The target is the fructose-specific IIA component of a phosphotransferase system (PTS) from the bacterium Erysipelothrix, possibly just one domain of the full protein. Such proteins pass a phosphoryl group along a relay that powers sugar uptake. The binder is a nanobody, a single antibody domain that usually meets its target through three loops, CDR1, CDR2 and CDR3. All the structures here, and all the effects on binding, are computed by a structure prediction model that scores the interface; nothing has been measured.

Target sequence: MIGIIVTGHGRFAEGLSSSVELIAGAQPQYKSVLFLEESGPEKLSSDLKEAIAEVNTGEGVLVFTDLKGGTPFKESVMIAMNHTDVHVLAGTNLPMLLEASLMRLSEPAIYDFAKSLAETGASQVELFEMPEAEEASDDFSDGI

Starting binder sequence: EVQLVESGGGLVQAGGSLRLSCVASGIFFNFPLMAWYRQPPGNERDWVATIVFRSTLYADSVKGRFTVSRDNAKNTLYLQMNSLEPEDTATYYCWDRIRDIWGQGTLVTVSS

Residues are numbered sequentially along each chain, so the nanobody numbers do not follow an antibody scheme.

The site on the target is mostly helical. L98, L102 and M103 offer a greasy surface, with P95 and I23 nearby. Around them lie the acids E99 and E119 and the polar residues S116, T120 and Q124. Loop residues L105, S106, M130 and P131 border the patch.

In the starting model, CDR2 makes most of the contacts. Binder V52 and F53 lie against the greasy surface, R54 forms a salt bridge with target E119, S55 hydrogen-bonds to E99, and L57 rests on M103 and S106. From CDR3, R97 covers I23 and L102.

Each mutant is compared with the parent sequence, the best design so far. A mutant predicted to bind better becomes the new parent; otherwise the parent stays.

## Mutant 1: S55G and R97K

S55G removes a CDR2 side chain that hydrogen-bonds to target E99 and touches M103. R97K, in CDR3, swaps one positive side chain for another where R97 lies against I23 and L102.

Assessed together, the two replacements give a binder predicted to perform about like the parent sequence, which stays. G55 only grazes E99 and M103, while the K97 side chain hydrogen-bonds to the backbone of I23. Keeping the positive charge at 97 may help offset the lost serine contacts, but the pair cannot be separated.

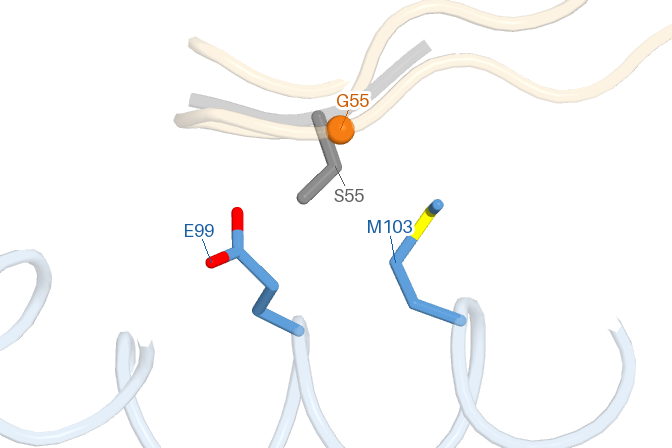
Close-up of S55G, with the old side chain in gray, the new one in orange and target residues E99 and M103 in blue. Each close-up shows one of several predicted models, with close polar atoms joined by dashes; the text counts only contacts that most of the models share.

## Mutant 2: V52Y, F53Y and R54Y

Three neighboring CDR2 residues become tyrosine. V52 touches target E99, L102 and M103; F53 covers P95, L98, E99, T120 and Q124. R54 pairs with E119, its side chain hydrogen-bonds to the backbone of S116, and its own backbone hydrogen-bonds to E99.

V52Y, F53Y and R54Y — predicted call: far worse. The parent stays. The model cannot place any of the three tyrosines reliably. One likely contributor is the loss of arginine's positive charge beside E119, though the replacements are not tested singly.

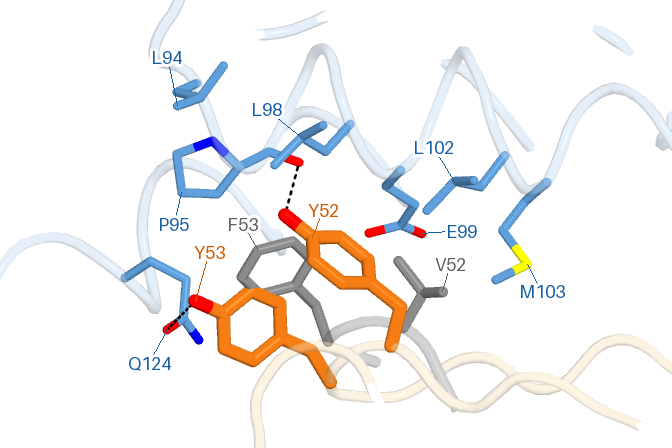
Close-up of V52Y and F53Y, with target residues including P95, L98, E99, L102, M103 and Q124.

## Mutant 3: F28L and L33N

Both replacements are in CDR1. F28 lightly touches target P131, and L33 grazes I23, L98 and L102.

On this prediction, F28L with L33N would make binding weaker, so the parent stays. Neither new side chain has a dependable position in the model. Asparagine is polar and probably suits the greasy surroundings of position 33 less well than leucine, but F28L may share the blame.

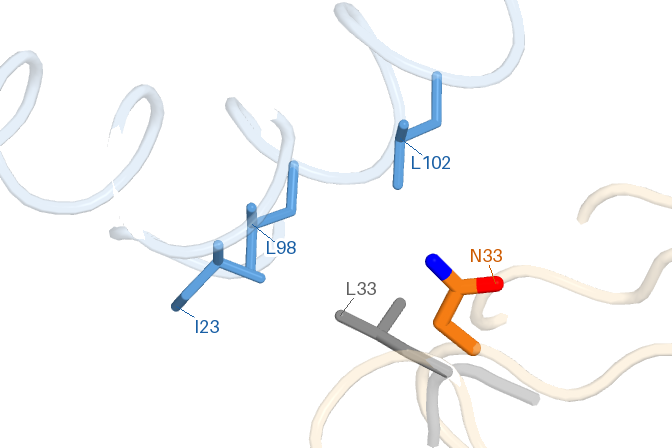
Close-up of L33N, with target residues I23, L98 and L102.

## Mutant 4: L57Y and R97W

L57Y puts an aromatic ring with a hydroxyl where L57 touches target M103 and S106. R97W replaces a charged CDR3 side chain resting on I23 and L102 with a large aromatic one.

What L57Y and R97W do to binding, by prediction, is strengthen it; this mutant becomes the parent sequence. Y57 hydrogen-bonds to E99 and covers E99, M103 and F113. The W97 side chain hydrogen-bonds to the backbone of I23 and lies on L102. The binder also shifts, giving up some contacts from V52, F53 and R54 while L33 and T50 gain others. The two larger aromatic side chains may compensate for those losses, but their shares are unknown.

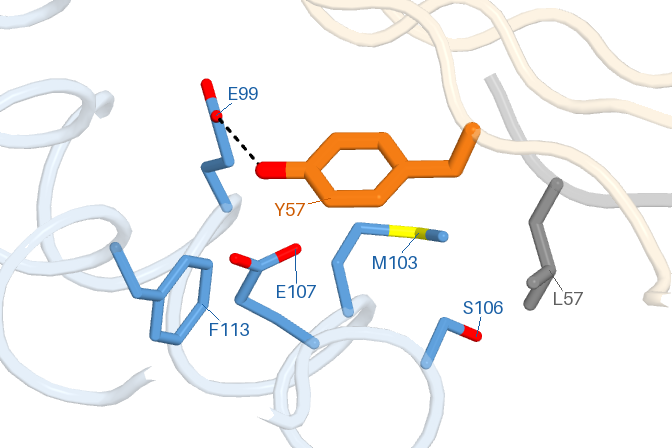
Close-up of L57Y, with target residues E99, M103, S106, E107 and F113.

## Mutant 5: Y57V and W97M

The same two positions change again. Y57 hydrogen-bonds to target E99 and covers M103 and F113; W97 hydrogen-bonds to the backbone of I23 and touches L102.

Assessed as a pair, Y57V and W97M give a binder predicted to fall far short of the parent sequence, which stays. V57 reaches only M103 and S106, and M97 only L102. Both side-chain hydrogen bonds disappear, a plausible reason for the drop, since valine has no polar group and methionine is a poor substitute.

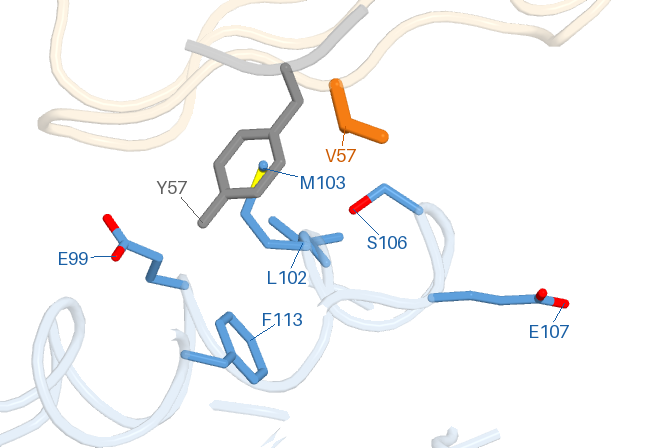
Close-up of Y57V, with target residues E99, L102, M103, S106, E107 and F113.

## Mutant 6: G26D, P32N and W97R

G26 and P32, both in CDR1, have no steady contact with the target. W97 hydrogen-bonds to the backbone of target I23 and lies on L102.

G26D, P32N and W97R — predicted call: worse. The parent stays. N32 now brushes Q124, but R97 keeps only L102, and L33 loses its contact there. These lost contacts may explain the decline, though no single replacement can be blamed.

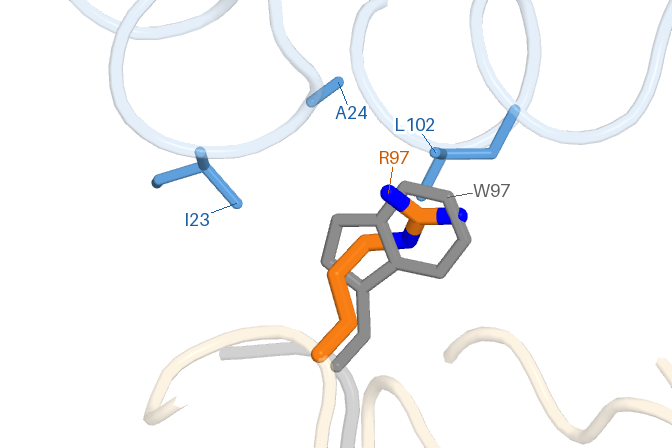
Close-up of W97R, with target residues I23, A24 and L102.

## Mutant 7: P32N and Y57R

P32N returns without its earlier companions. Y57R replaces the tyrosine that hydrogen-bonds to target E99 and covers M103 and F113.

On this prediction, P32N with Y57R would make binding stronger, and the mutant becomes the parent sequence. The R57 side chain hydrogen-bonds to the backbone of L102, and N32 brushes Q124. The binder shifts again: V52 regains L102, F53 regains E99, and the backbone of R54 again hydrogen-bonds to E99. Those recovered CDR2 contacts may outweigh what Y57 supplied.

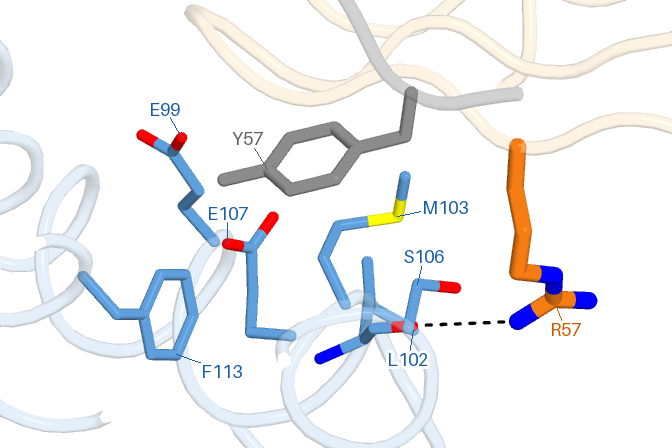
Close-up of Y57R, with target residues E99, L102, M103, S106, E107 and F113.

## Mutant 8: F28L and F53L

Two phenylalanines become leucine. F28 in CDR1 touches target F128; F53 in CDR2 covers P95, L98, E99, T120 and Q124.

What F28L and F53L do to binding, by prediction, is weaken it greatly, so the parent stays. The model settles on no clear position for either leucine. Leucine is greasy but smaller and lacks a ring, so it probably covers these broad contacts less well.

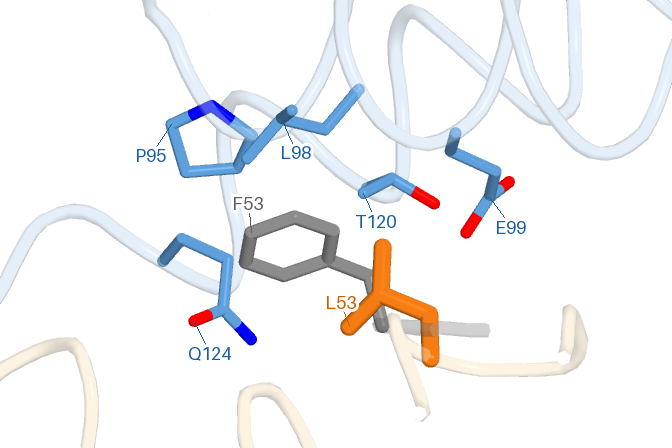
Close-up of F53L, with target residues P95, L98, E99, T120 and Q124.

## Mutant 9: F28A, N32D and F53L

F53L appears again, now with F28A, which removes the ring touching target F128, and N32D, which puts a negative charge where N32 grazes Q124.

Assessed together, these replacements give a binder predicted to perform far below the parent sequence, which stays. None of the new side chains is placed with confidence. Losing two aromatic rings is the likeliest common thread with the previous mutant, but the contribution of N32D remains unknown.

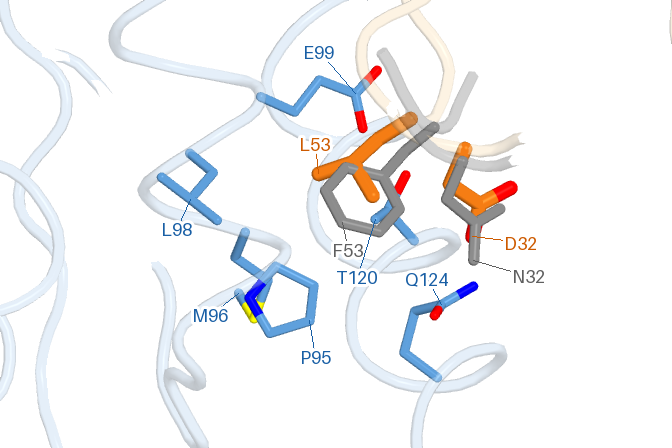
Close-up of F53L and N32D laid onto the earlier design's pose, with target residues P95, M96, L98, E99, T120 and Q124.

## Mutant 10: F31P and D100N

F31 in CDR1 and D100 in CDR3 make no steady contact with the target. F31P removes an aromatic ring, and D100N removes a negative charge.

F31P and D100N — predicted call: no real difference. The parent stays. P31 and N100 make no steady contact either, which fits the flat result.

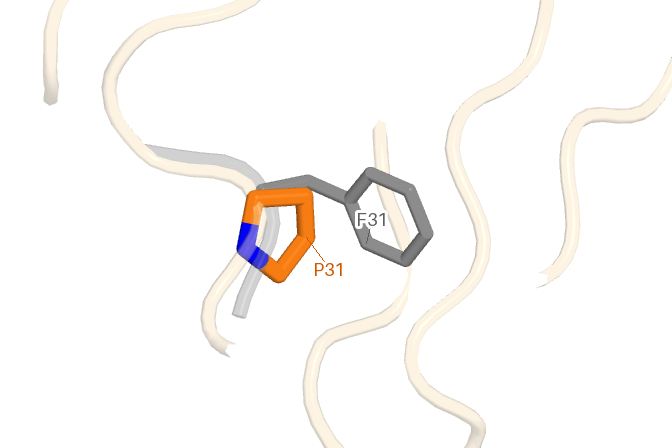
Close-up of F31P, where no target residue is near enough to be drawn.

## Mutant 11: R57Q and W97R

R57Q replaces the side chain that hydrogen-bonds to the backbone of target L102. W97R removes the ring that lies on L102 and hydrogen-bonds to the backbone of I23.

On this prediction, R57Q with W97R would make binding stronger, and the mutant becomes the parent sequence. Q57 hydrogen-bonds to the backbone of M103 and touches M103 and L105; R97 covers I23 and L102. Glutamine, polar yet uncharged, may suit this mixed surface, but the gain belongs to the pair.

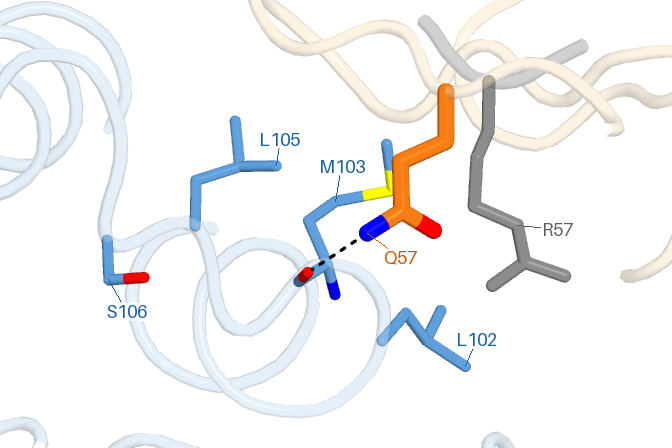
Close-up of R57Q, with target residues L102, M103, L105 and S106.

## Mutant 12: G26D, F31P and F53Y

G26 and F31 have no steady target contact. F53 covers target P95, E99, T120 and Q124, and F53Y keeps its ring while adding a hydroxyl.

What G26D, F31P and F53Y do to binding, by prediction, is strengthen it; the mutant becomes the parent sequence. Y53 touches the same four residues as F53, and L33 gains contact with L98. D26 and P31 still touch nothing steadily. The contacts do not clearly explain the gain or show which replacement matters.

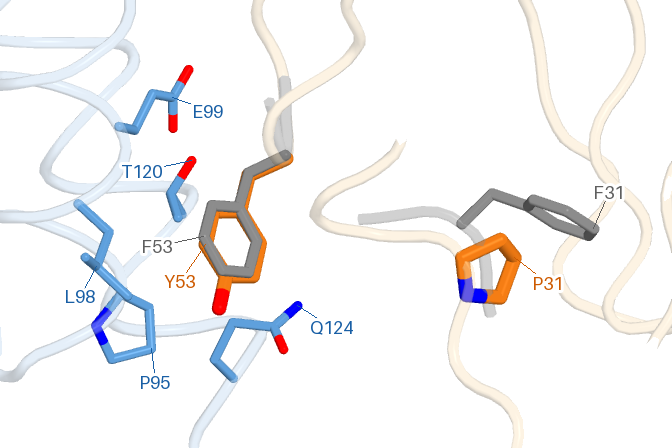
Close-up of F53Y and F31P, with target residues P95, L98, E99, T120 and Q124.

## Mutant 13: R54E and Q57L

R54E reverses the charge of the residue paired with target E119, which also touches T120 and hydrogen-bonds to S116. Q57L removes a side chain that touches M103 and hydrogen-bonds to S106.

Assessed together, R54E and Q57L give a binder predicted to do far worse than the parent sequence, which stays. E54 keeps only its backbone hydrogen bond to E99, and L57 touches only S106. Repulsion between E54 and the like-charged E119 is a probable cause, although Q57L may add to it.

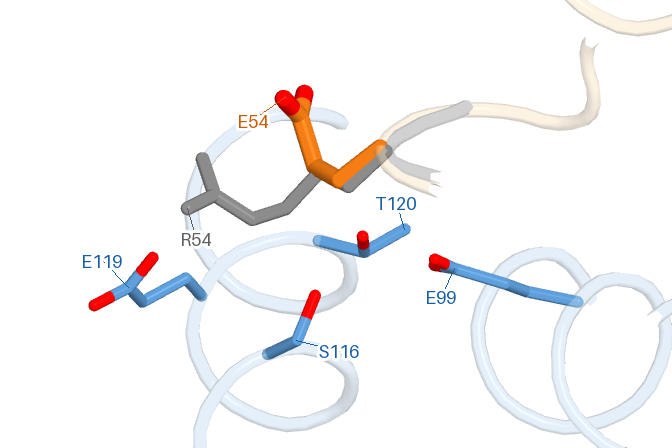
Close-up of R54E, with target residues E99, S116, E119 and T120.

## Mutant 14: Y53F and Q57A

Y53F removes a hydroxyl from the ring over target P95, E99, T120 and Q124. Q57A trims the side chain that touches M103 and hydrogen-bonds to S106.

Y53F and Q57A — predicted call: about the same. The parent stays. F53 keeps all four contacts, while A57 only grazes M103 and S106. The retained ring probably helps preserve the interface.

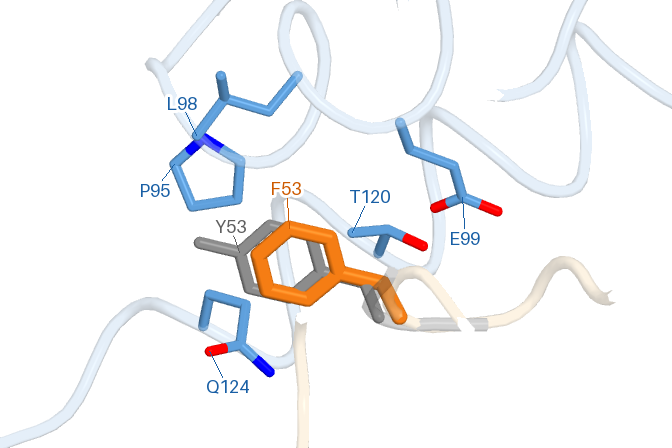
Close-up of Y53F, with target residues P95, L98, E99, T120 and Q124.

## Mutant 15: N32V and R54Y

N32V changes a CDR1 residue that brushes target Q124. R54Y removes the arginine paired with E119 and hydrogen-bonded to S116 and, through its backbone, to E99.

On this prediction, N32V with R54Y would make binding much weaker, so the parent stays. V32 still brushes Q124. Y54 touches T120 and S123 and hydrogen-bonds to S123, but it has no positive charge to pair with E119, the likeliest reason for the loss.

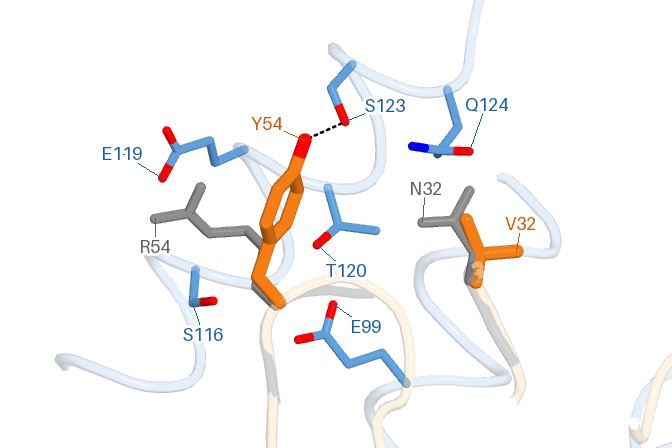
Close-up of R54Y and N32V, with target residues E99, S116, E119, T120, S123 and Q124.

## The resulting design

The best design is Mutant 12. It differs from the starting binder by G26D, F31P, P32N, F53Y and L57Q; position 97 is arginine again. It is predicted to bind far better than the start, with a confidently modeled interface.

Final binder sequence: EVQLVESGGGLVQAGGSLRLSCVASDIFFNPNLMAWYRQPPGNERDWVATIVYRSTQYADSVKGRFTVSRDNAKNTLYLQMNSLEPEDTATYYCWDRIRDIWGQGTLVTVSS

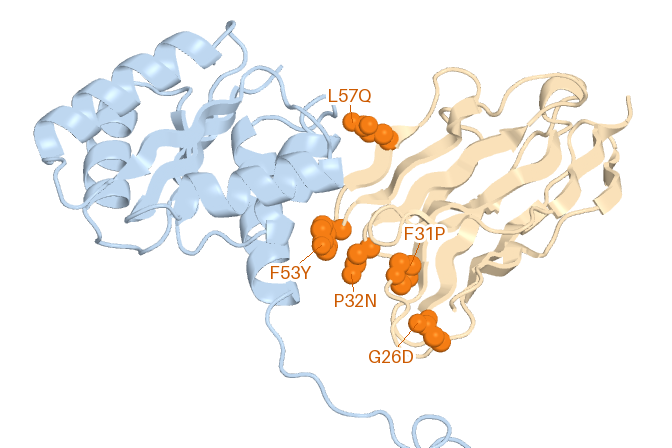
The whole final complex, with the target in pale blue, the binder in pale orange and the side chains that differ from the start as orange spheres.

## What this target wants from a binder

The predictions favor a CDR2-centered interface. Position 54 favors arginine, whose positive charge answers target E119; every mutant that replaces it with tyrosine or glutamate is predicted to be far worse, though always alongside other changes. Position 53 favors an aromatic ring over P95, E99, T120 and Q124. Phenylalanine and tyrosine both serve, while leucine appears only in much weaker mutants.

V52 supports the ring and the arginine by covering E99, L102 and M103. S55 adds hydrogen bonds to E99, but its side chain may be dispensable, since S55G with R97K changes little.

Position 57 is more tolerant. Glutamine works in the final design, and alanine with Y53F performs similarly; valine and a return to leucine appear only in much weaker pairs. Position 97 depends on its surroundings: arginine, lysine and tryptophan can all reach the backbone of I23, while methionine loses that link in a poor pair.

In CDR1, a greasy residue at 33 and an aromatic one at 28 look prudent, though neither is tested alone. The gains that arrive with G26D, F31P and P32N cannot be assigned to any one of them. Above all, the predictions advise against giving up the positive charge at 54 or the ring at 53.